Student: This site on a bacterial flavodoxin-like domain-containing protein mixes aromatic rings, exposed loop backbone and charges of both signs. How can a minibinder cover the greasy parts while satisfying the polar ones?

Target: MKTKIILTALTAMMITHDGLNAQTAKAPKKMLVAYFSHSGNTRTVAEQIREATGADIFEIEPAAAYPTNYQAVVDQAKKEVNSGFKPALKSKPENLGKYDIIFVGSPCWWYTIAPPVATFLSSYDLSGKTIAPFMTHEGSRMGHSEADIKKLCAGATLLPGLPVRGGSVQEAAPEVAKWLRRIGVIE

Starting binder: QSFDLDDEEMERFFQEFKDEYDKLVKKYGEENVSEEEYDEFFERMKKKFTPPDDSELIRFLFEI

A model of the two together, with the target as the first chain:
């Protein structure tokens, strides 16, 4: 009897609240832009997403910085990516659980996400979250990143990613906005 | 730092690289591709440039 009454009340409230849910369905989703950037190109795209969405922003930083010398970072990244190495990070985001949508940004390193991004994605339970990946690249577009992110984020919904040429990031805001409309994040 | 290939050459290289990479990872299924197998794969792909050029392949694979 009580169970039937509770279920009926919840059903009626859900039906009535569907009219009110049309109003609450307009409540903003809580969003985070989490990114790793070495040269600043990926950071530029991350800021454009934040500006277009009002999302919070979090820079993924390895505890040990990558070298600034080009060949040195290329060589270190190759070894780390090929071995699946996950470097320790400087910090973690506050209250990751509050976000509905997490944008995940990386430069394309050896055809996939950079190792600090792999550490971030493997460090938290992202089940039930929506992940929207973005990559800066010089020809490989998304590379293998979407498959690798999906593997690290069991139980998350993965949206189609955005590839942005590193040499073009300063002019990418219109492309970012178009992508955000395509994936249903903004109007 | 963009590739100095025309759009058609770039699309062909992109598609070939993707196809060959997908074959490589599919061969291993859920197991990791070995470092040696990745190195051999990258060596094969750099030979697609005329002349073969590590810097062009690295630029394709690595956005700083």
């Amino acid at each position: 009897m009580k169970t039937k009454i509770i279920l009926t009340a919840l059903t009626a409230m859900m039906i009535t609240h569907d009219g009110l849910n049309a109003q609450t369905a307009k409540a903003p989703k809580k969003m985070l832009v989490a990114y790793f950037s070495h040269s600043g190109n990926t950071r530029t795209v991350a800021e454009q997403i934040r500006e277009a969405t009002g999302a919070d922003i979090f820079e993924i930083e390895p505890a040990a910085a990558y070298p600034t010398n080009y060949q040195a970072v290329v060589d270190q990244a190759k070894k780390e990516v090929n071995s699946g190495f996950k470097p320790a990070l400087k910090s973690k985001p506050e209250n990751l659980g509050k976000y509905d949508i997490i944008f995940v940004g990386s430069p394309c390193w050896w055809y996939t996400i950079a190792p600090p991004v792999a550490t971030f994605l493997s460090s938290y339970d992202l089940s039930g979250k929506t992940i929207a990946p973005f990559m800066t690249h010089e020809g490989s577009r998304m590379g293998h990143s979407e498959a690798d992110i999906k593997k690290l984020c069991a139980g998350a919904t993965l949206l189609p990613g955005l590839p942005v040429r590193g040499g073009s990031v300063q002019e990418a805001a219109p492309e970012v906005a178009k992508w955000l409309r395509r994936i249903g994040v903004i109007e | 730092q963009s590739f100095d290939l025309d759009d058609e050459e770039m699309e062909r290289f992109f598609q070939e690289f993707k196809d060959e990479y997908d074959k490589l990872v599919k061969k291993y299924g859920e197991e990791n591709v070995s470092e040696e197998e990745y190195d051999e794969f990258f060596e094969r792909m750099k030979k697609k440039f005329t002349p073969p050029d590590d810097s062009e392949l690295i630029r394709f694979l690595f956005e700083i």

Tutor: All structures and effects here come from computation, not experiment. Each design edits the template, the best binder so far.

Student: Take p.Phe14Tyr + p.Arg59Lys + p.Ile64Tyr. Phe14 lies against target Ser140 and Arg141, Arg59 grazes Glu138, and terminal Ile64 meets His38, Ser39 and Tyr70. Is the association less stable?

Tutor: No, it is predicted to be more stable, and this becomes the template. Tyr14 and Lys59 change little, while Tyr64 also reaches target Val73 and hydrogen-bonds to the Thr68 backbone. That may explain the gain, though no edit is isolated.

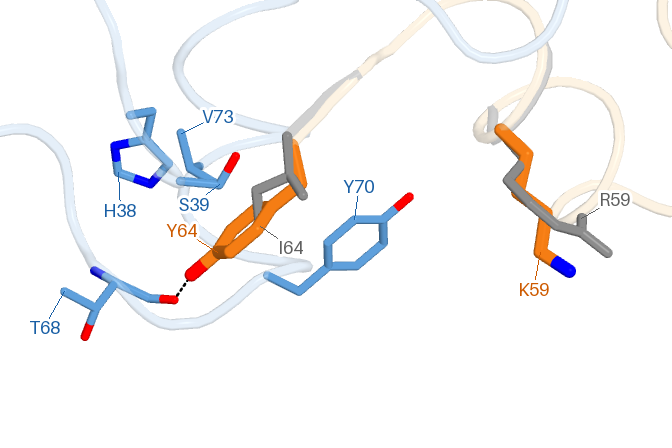
Binder edits p.Ile64Tyr + p.Arg59Lys near target His38, Ser39, Thr68, Tyr70 and Val73, with old side chains gray, new ones orange and target residues blue. Here and below, any dashes link polar atoms that lie close in one sampled model; a bond that most other predictions lack is treated as absent in the text.

Student: In p.Lys18Ser + p.Asp54Glu, Lys18 brushes target Tyr111 and Asp54 has no lasting partner. Does this outperform the template?

Tutor: No, it underperforms in the model. Both positions keep their meager contacts, which leaves the loss unexplained.

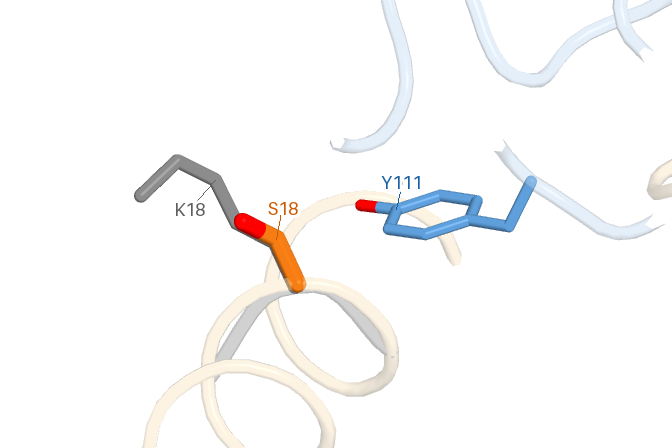
Edit p.Lys18Ser beside target Tyr111.

Student: Does p.Phe17Leu + p.Glu35Arg improve or worsen binding? Phe17 rests on target Tyr111, and Glu35 skims Asn82.

Tutor: It worsens predicted binding. Arg35 pairs with target Asp148, but the binder shifts, Leu17 loses Tyr111, and binder Glu11 and Tyr14 leave Arg141. The new salt bridge apparently cannot repay those losses.

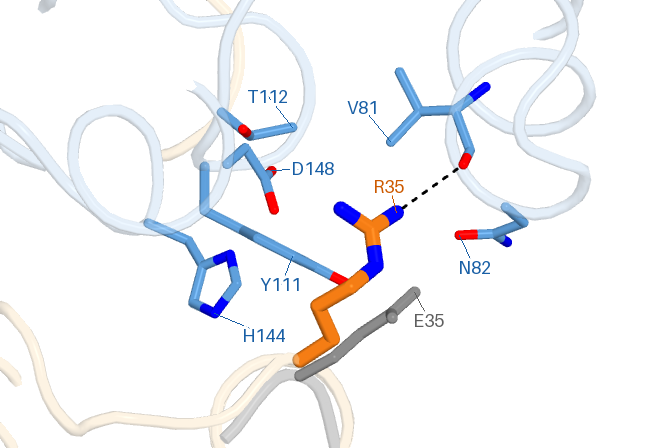
Edit p.Glu35Arg near target Val81, Tyr111 and Asp148, with the old binder overlaid on the new pose.

Student: Next is p.Asp39Ser + p.Glu63Trp. Asp39 pairs with target Lys78, and Glu63 hydrogen-bonds to Asn41 and Thr136. Does the grip weaken or strengthen?

Tutor: The modelled grip weakens greatly. Ser39 loses the salt bridge, and Trp63 keeps its backbone bonds but not the side-chain ones. Either loss could be responsible.

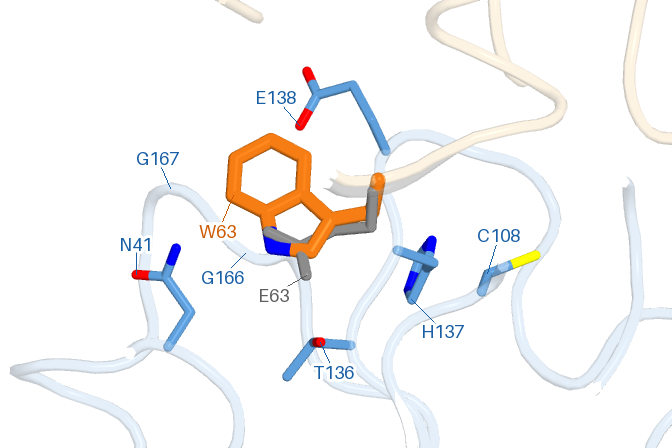
Edit p.Glu63Trp among target Asn41, Thr136, His137 and Glu138.

Student: Met10 grazes target Gly139, Tyr14 covers Ser140 and Arg141, and Glu63 sits near the like charge of Glu138. Does p.Met10Lys + p.Tyr14Phe + p.Glu63Lys destabilize the association?

Tutor: Yes, severely, by prediction. Lys63 forms a salt bridge with target Glu138 but loses the Thr136 hydrogen bond, while Lys10 and Phe14 lose contact. This pocket may value hydrogen-bond acceptors over charge pairing, though the other edits cloud that inference.

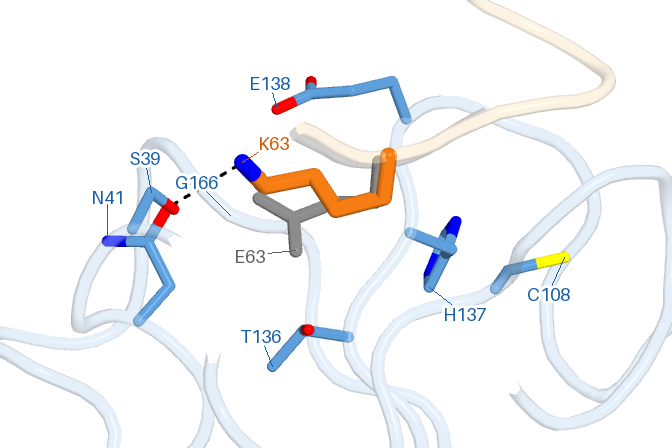
Edit p.Glu63Lys among target Asn41, Thr136 and Glu138.

Student: Does p.Val25Phe + p.Glu30Val + p.Phe62Trp outperform the template? Val25 and Glu30 lightly touch target His144 and Lys151, respectively. Phe62 nestles among Val73, Val74, Ala77, Trp109 and Trp110.

Tutor: No, it is expected to underperform. Phe25 settles on target His144 and Trp62 adds Tyr70, so more contact is no guarantee. Crowding, or removing the acid near Lys151, might be the cost.

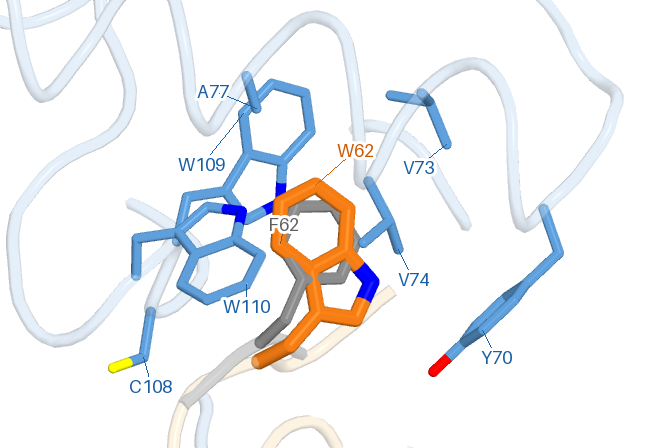
Edit p.Phe62Trp among target Tyr70, Val73, Trp109 and Trp110.

Student: Is binding better or worse with p.Tyr14Asp + p.Glu35Gln? Tyr14 leans on target Ser140 and Arg141, and Glu35 just reaches Asn82.

Tutor: Worse, as computed. Asp14 hydrogen-bonds to target Tyr111 and Gln35 to Asn82, but Arg141 loses both the ring and its salt bridge with binder Glu11. The ring may help hold that arginine in place.

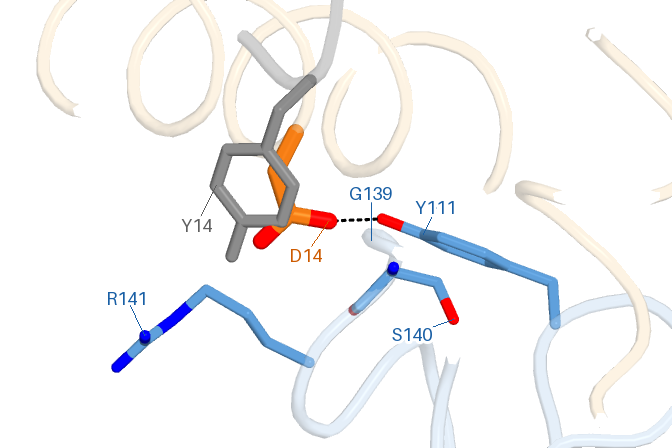
Edit p.Tyr14Asp near target Tyr111, Ser140 and Arg141.

Student: In p.Asp54Glu + p.Glu56Ala, neither old residue steadily touches the target. What happens to the grip?

Tutor: It is predicted to strengthen, giving a new template. Neither new residue makes steady contact either, though binder Glu30 gains a hydrogen bond to target His144. Glutamate and alanine suit helices, so the third helix may be steadier, but contacts offer no direct explanation.

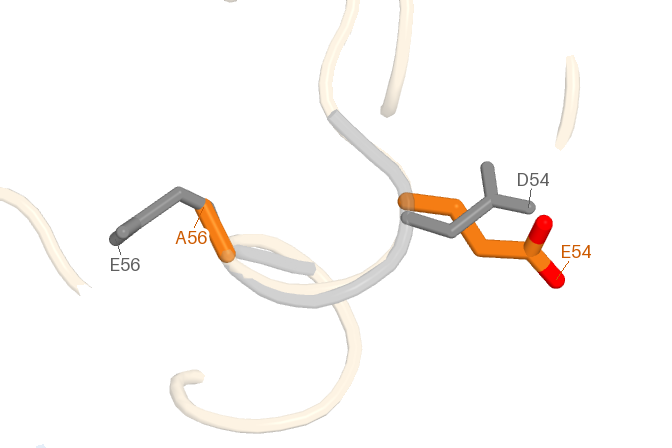
Edits p.Asp54Glu + p.Glu56Ala, with no target residue close enough to draw.

Student: Does p.Tyr14Glu + p.Phe17Tyr + p.Tyr21Thr make the association less stable? These first-helix rings cover target Ser140, Arg141, Tyr111 and His144.

Tutor: Yes, much less stable in the model. Tyr17 keeps target Tyr111, but Glu14 hardly touches anything, Thr21 loses contact, and binder Glu11 again releases Arg141. This surface seems to need broad rings.

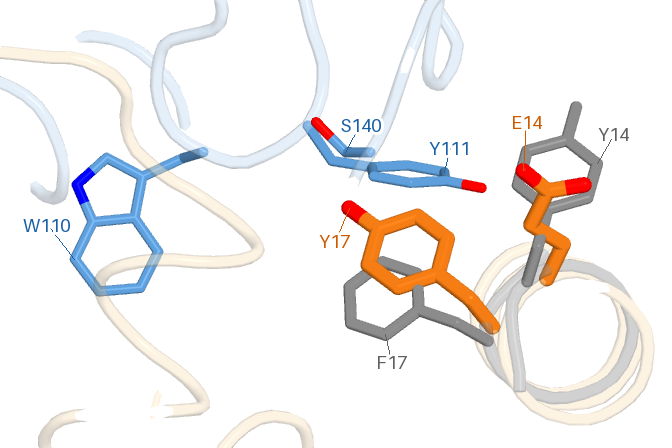
Edits p.Tyr14Glu + p.Phe17Tyr near target Trp110, Tyr111 and Ser140, with the old binder overlaid on the new pose.

Student: Glu11 pairs with target Arg141, and Ile58 sits on Val74 and Trp110. Does p.Glu11Asp + p.Ile58Met beat the template?

Tutor: No, its predicted binding falls short. Asp11 keeps the salt bridge, whereas Met58 loses target Val74 and binder Leu61 slips off Tyr111. Branched isoleucine may fit this patch better than flexible methionine.

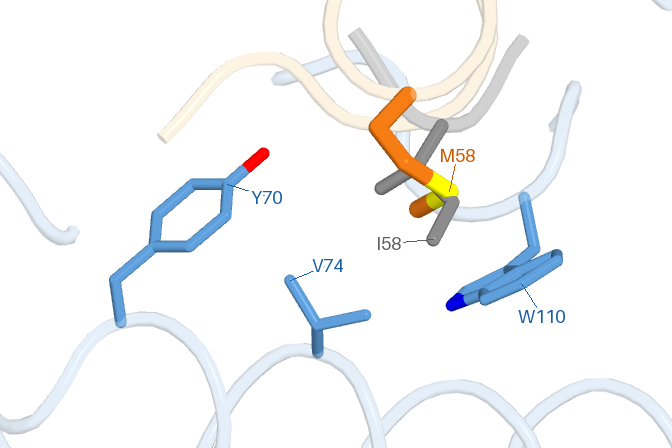
Edit p.Ile58Met near target Val74 and Trp110.

Student: Does p.Phe42Tyr + p.Arg44Tyr improve or worsen binding? Phe42 contacts target Lys78 and Trp110, while Arg44 has no steady partner.

Tutor: It improves modelled binding and becomes the template. Tyr42 keeps both neighbors, Tyr44 stays off the target, and binder Tyr38 regains contact with target Asn82. The second helix may sit better, but neither edit can be credited alone.

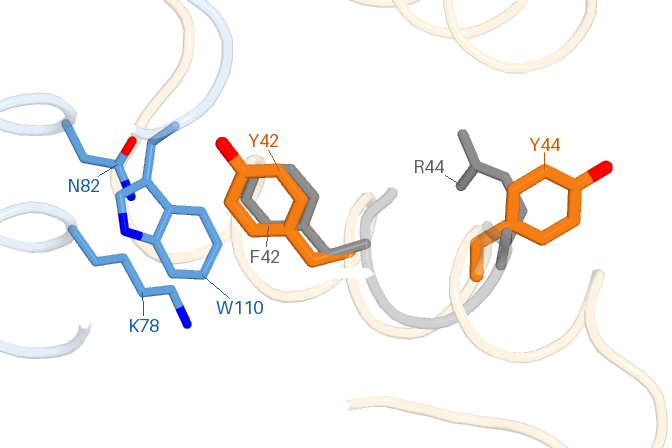
Edits p.Phe42Tyr + p.Arg44Tyr, with target Lys78, Asn82 and Trp110.

Student: Consider p.Phe17Arg + p.Lys18Asn + p.Phe60Val. Phe17 and, faintly, Lys18 touch target Tyr111, and Phe60 lies over Gly139 and Ser140. Is the grip weaker or stronger?

Tutor: Far weaker, by prediction. The binder finds no reliable placement, so new contacts cannot be read. Losing both rings plausibly undermines the interface or the fold.

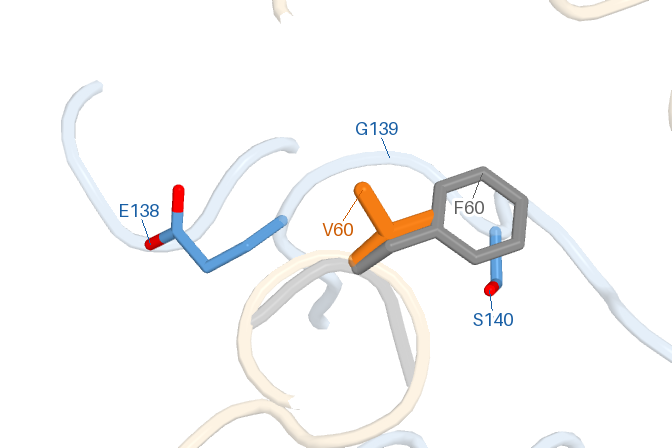
Edit p.Phe60Val near target Glu138, Gly139 and Ser140.

Student: Met10 rests on target Gly139, and loop residue Thr50 has no steady target contact. Does p.Met10Leu + p.Thr50Asn destabilize the association?

Tutor: Yes, computed stability drops. Leu10 merely brushes target Arg165, and Asn50 finds no partner. Lost packing or an altered loop could be the cause.

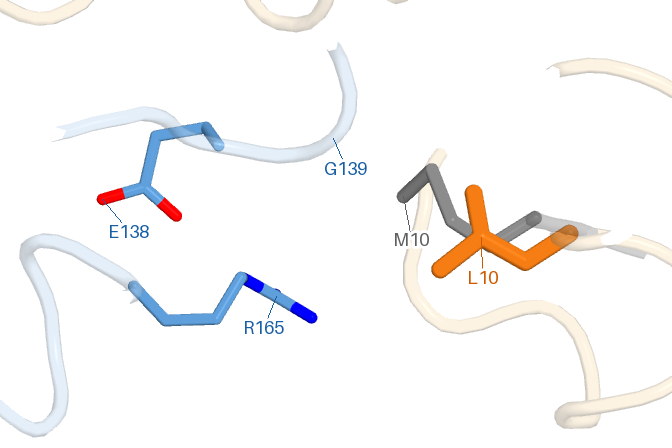
Edit p.Met10Leu near target Glu138, Gly139 and Arg165.

Student: Does p.Tyr21Leu + p.Asp39Glu outperform the template? Tyr21 spans target Tyr111 and His144, and Asp39 pairs with Lys78.

Tutor: No, it is predicted to underperform badly. Leu21 loses target His144. Glu39 keeps its salt bridge, but binder Tyr38 leaves Asn82 and Tyr42 leaves Lys78. Both the ring's reach and the acid's length may matter.

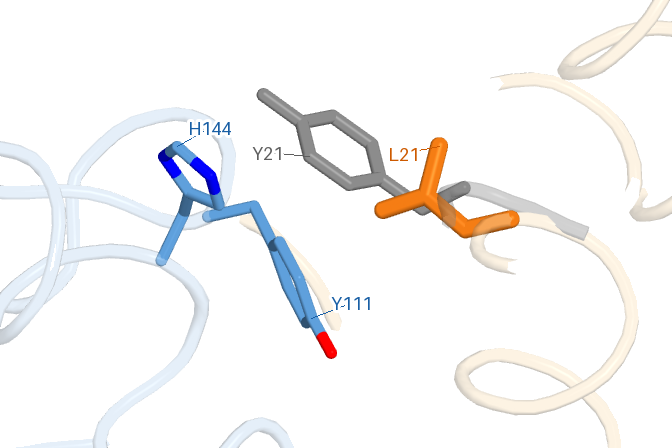
Edit p.Tyr21Leu beside target Tyr111 and His144.

Student: Does p.Glu11Asp + p.Ser55Lys help or hurt binding? Glu11 pairs with target Arg141, and Ser55 is off the interface.

Tutor: Neither; the prediction looks neutral. Asp11 preserves the pairing and Lys55 stays clear. That points toward p.Ile58Met as the earlier liability.

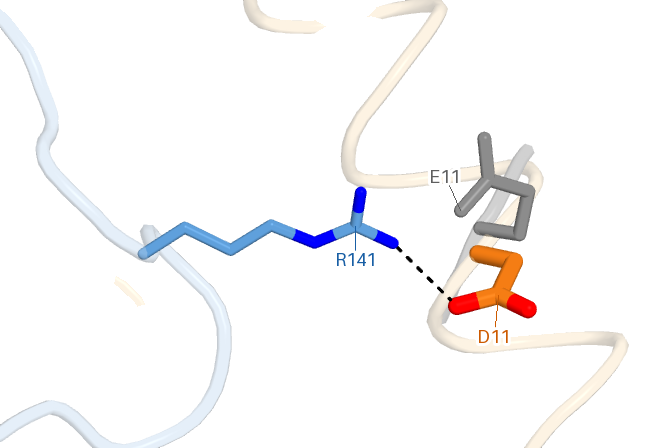
Edit p.Glu11Asp beside target Arg141.

Student: How does p.Met10Leu + p.Ser55Lys affect the grip, with Met10 on target Gly139 and Ser55 unengaged?

Tutor: The modelled grip is essentially unchanged. Leu10 holds target Gly139 here, and Lys55 stays away, which casts suspicion on p.Thr50Asn for the earlier drop.

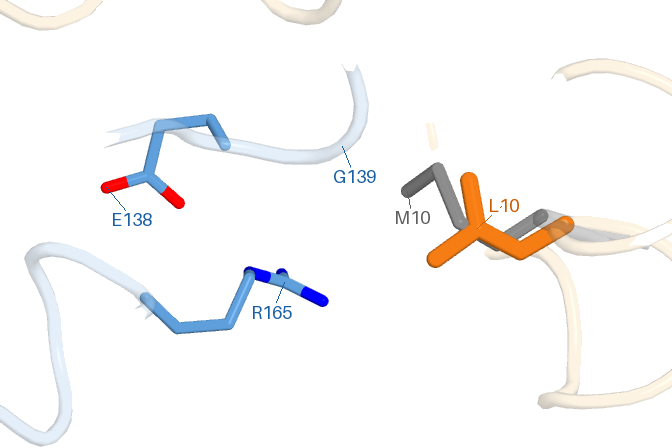
Edit p.Met10Leu with target Glu138, Gly139 and Arg165.

Student: Does p.Met10Leu + p.Glu11Asp make the association less stable? The old residues meet target Gly139 and Arg141, respectively.

Tutor: No, predicted stability is about the same, so the template stays. Both contacts survive, suggesting that these positions accept chemically similar replacements.

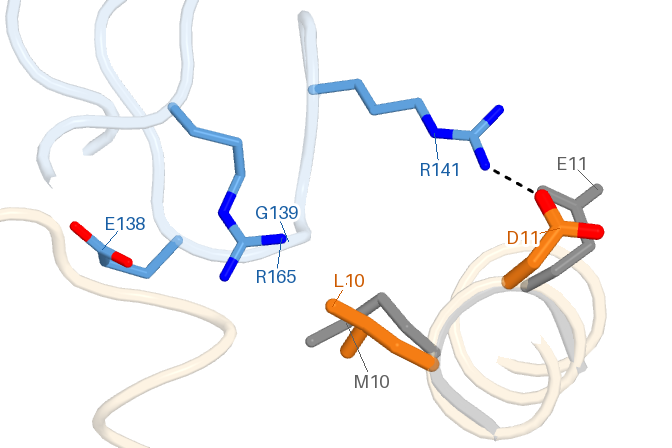
Edits p.Met10Leu + p.Glu11Asp near target Gly139 and Arg141.

Student: Which design is best overall?

Tutor: The one carrying p.Phe14Tyr + p.Phe42Tyr + p.Arg44Tyr + p.Asp54Glu + p.Glu56Ala + p.Arg59Lys + p.Ile64Tyr. It is predicted to bind far better than the start, with a confidently modelled interface.

Its sequence: QSFDLDDEEMERFYQEFKDEYDKLVKKYGEENVSEEEYDEFYEYMKKKFTPPDESALIKFLFEY

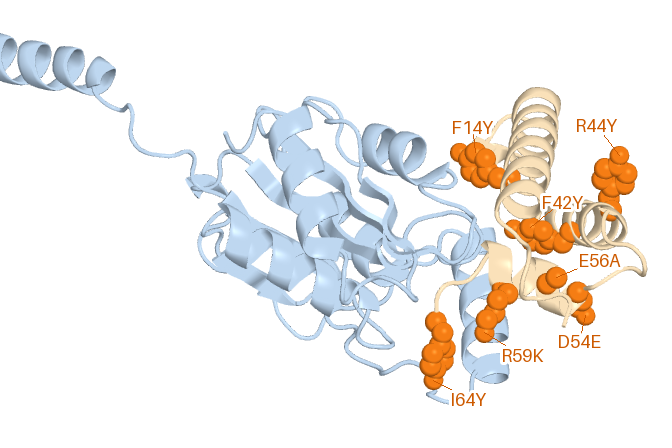
The final complex, with target pale blue, binder pale orange and changed side chains as orange spheres.

Student: What does this target want from a binder?

Tutor: The predictions favor a C-terminal stretch that hydrogen-bonds through its backbone to target Ser39, Cys108, Trp109, Trp110, Tyr111 and Ser140. Along it, binder Ile58, Phe60, Leu61 and Phe62 provide hydrophobic packing, Glu63 satisfies target Asn41 and Thr136, and Tyr64 reaches Thr68 and Val73.

They also favor rings at binder positions 14, 17, 21 and 42, and acids at 11, 30 and 39 facing target Arg141, Lys151 and Lys78. Position 10 tolerates leucine, and 11 aspartate. Since edits come in groups, individual roles remain inferences, but the predictions argue against stripping those rings, replacing Glu63 with tryptophan or lysine, or trading established packing for a new salt bridge.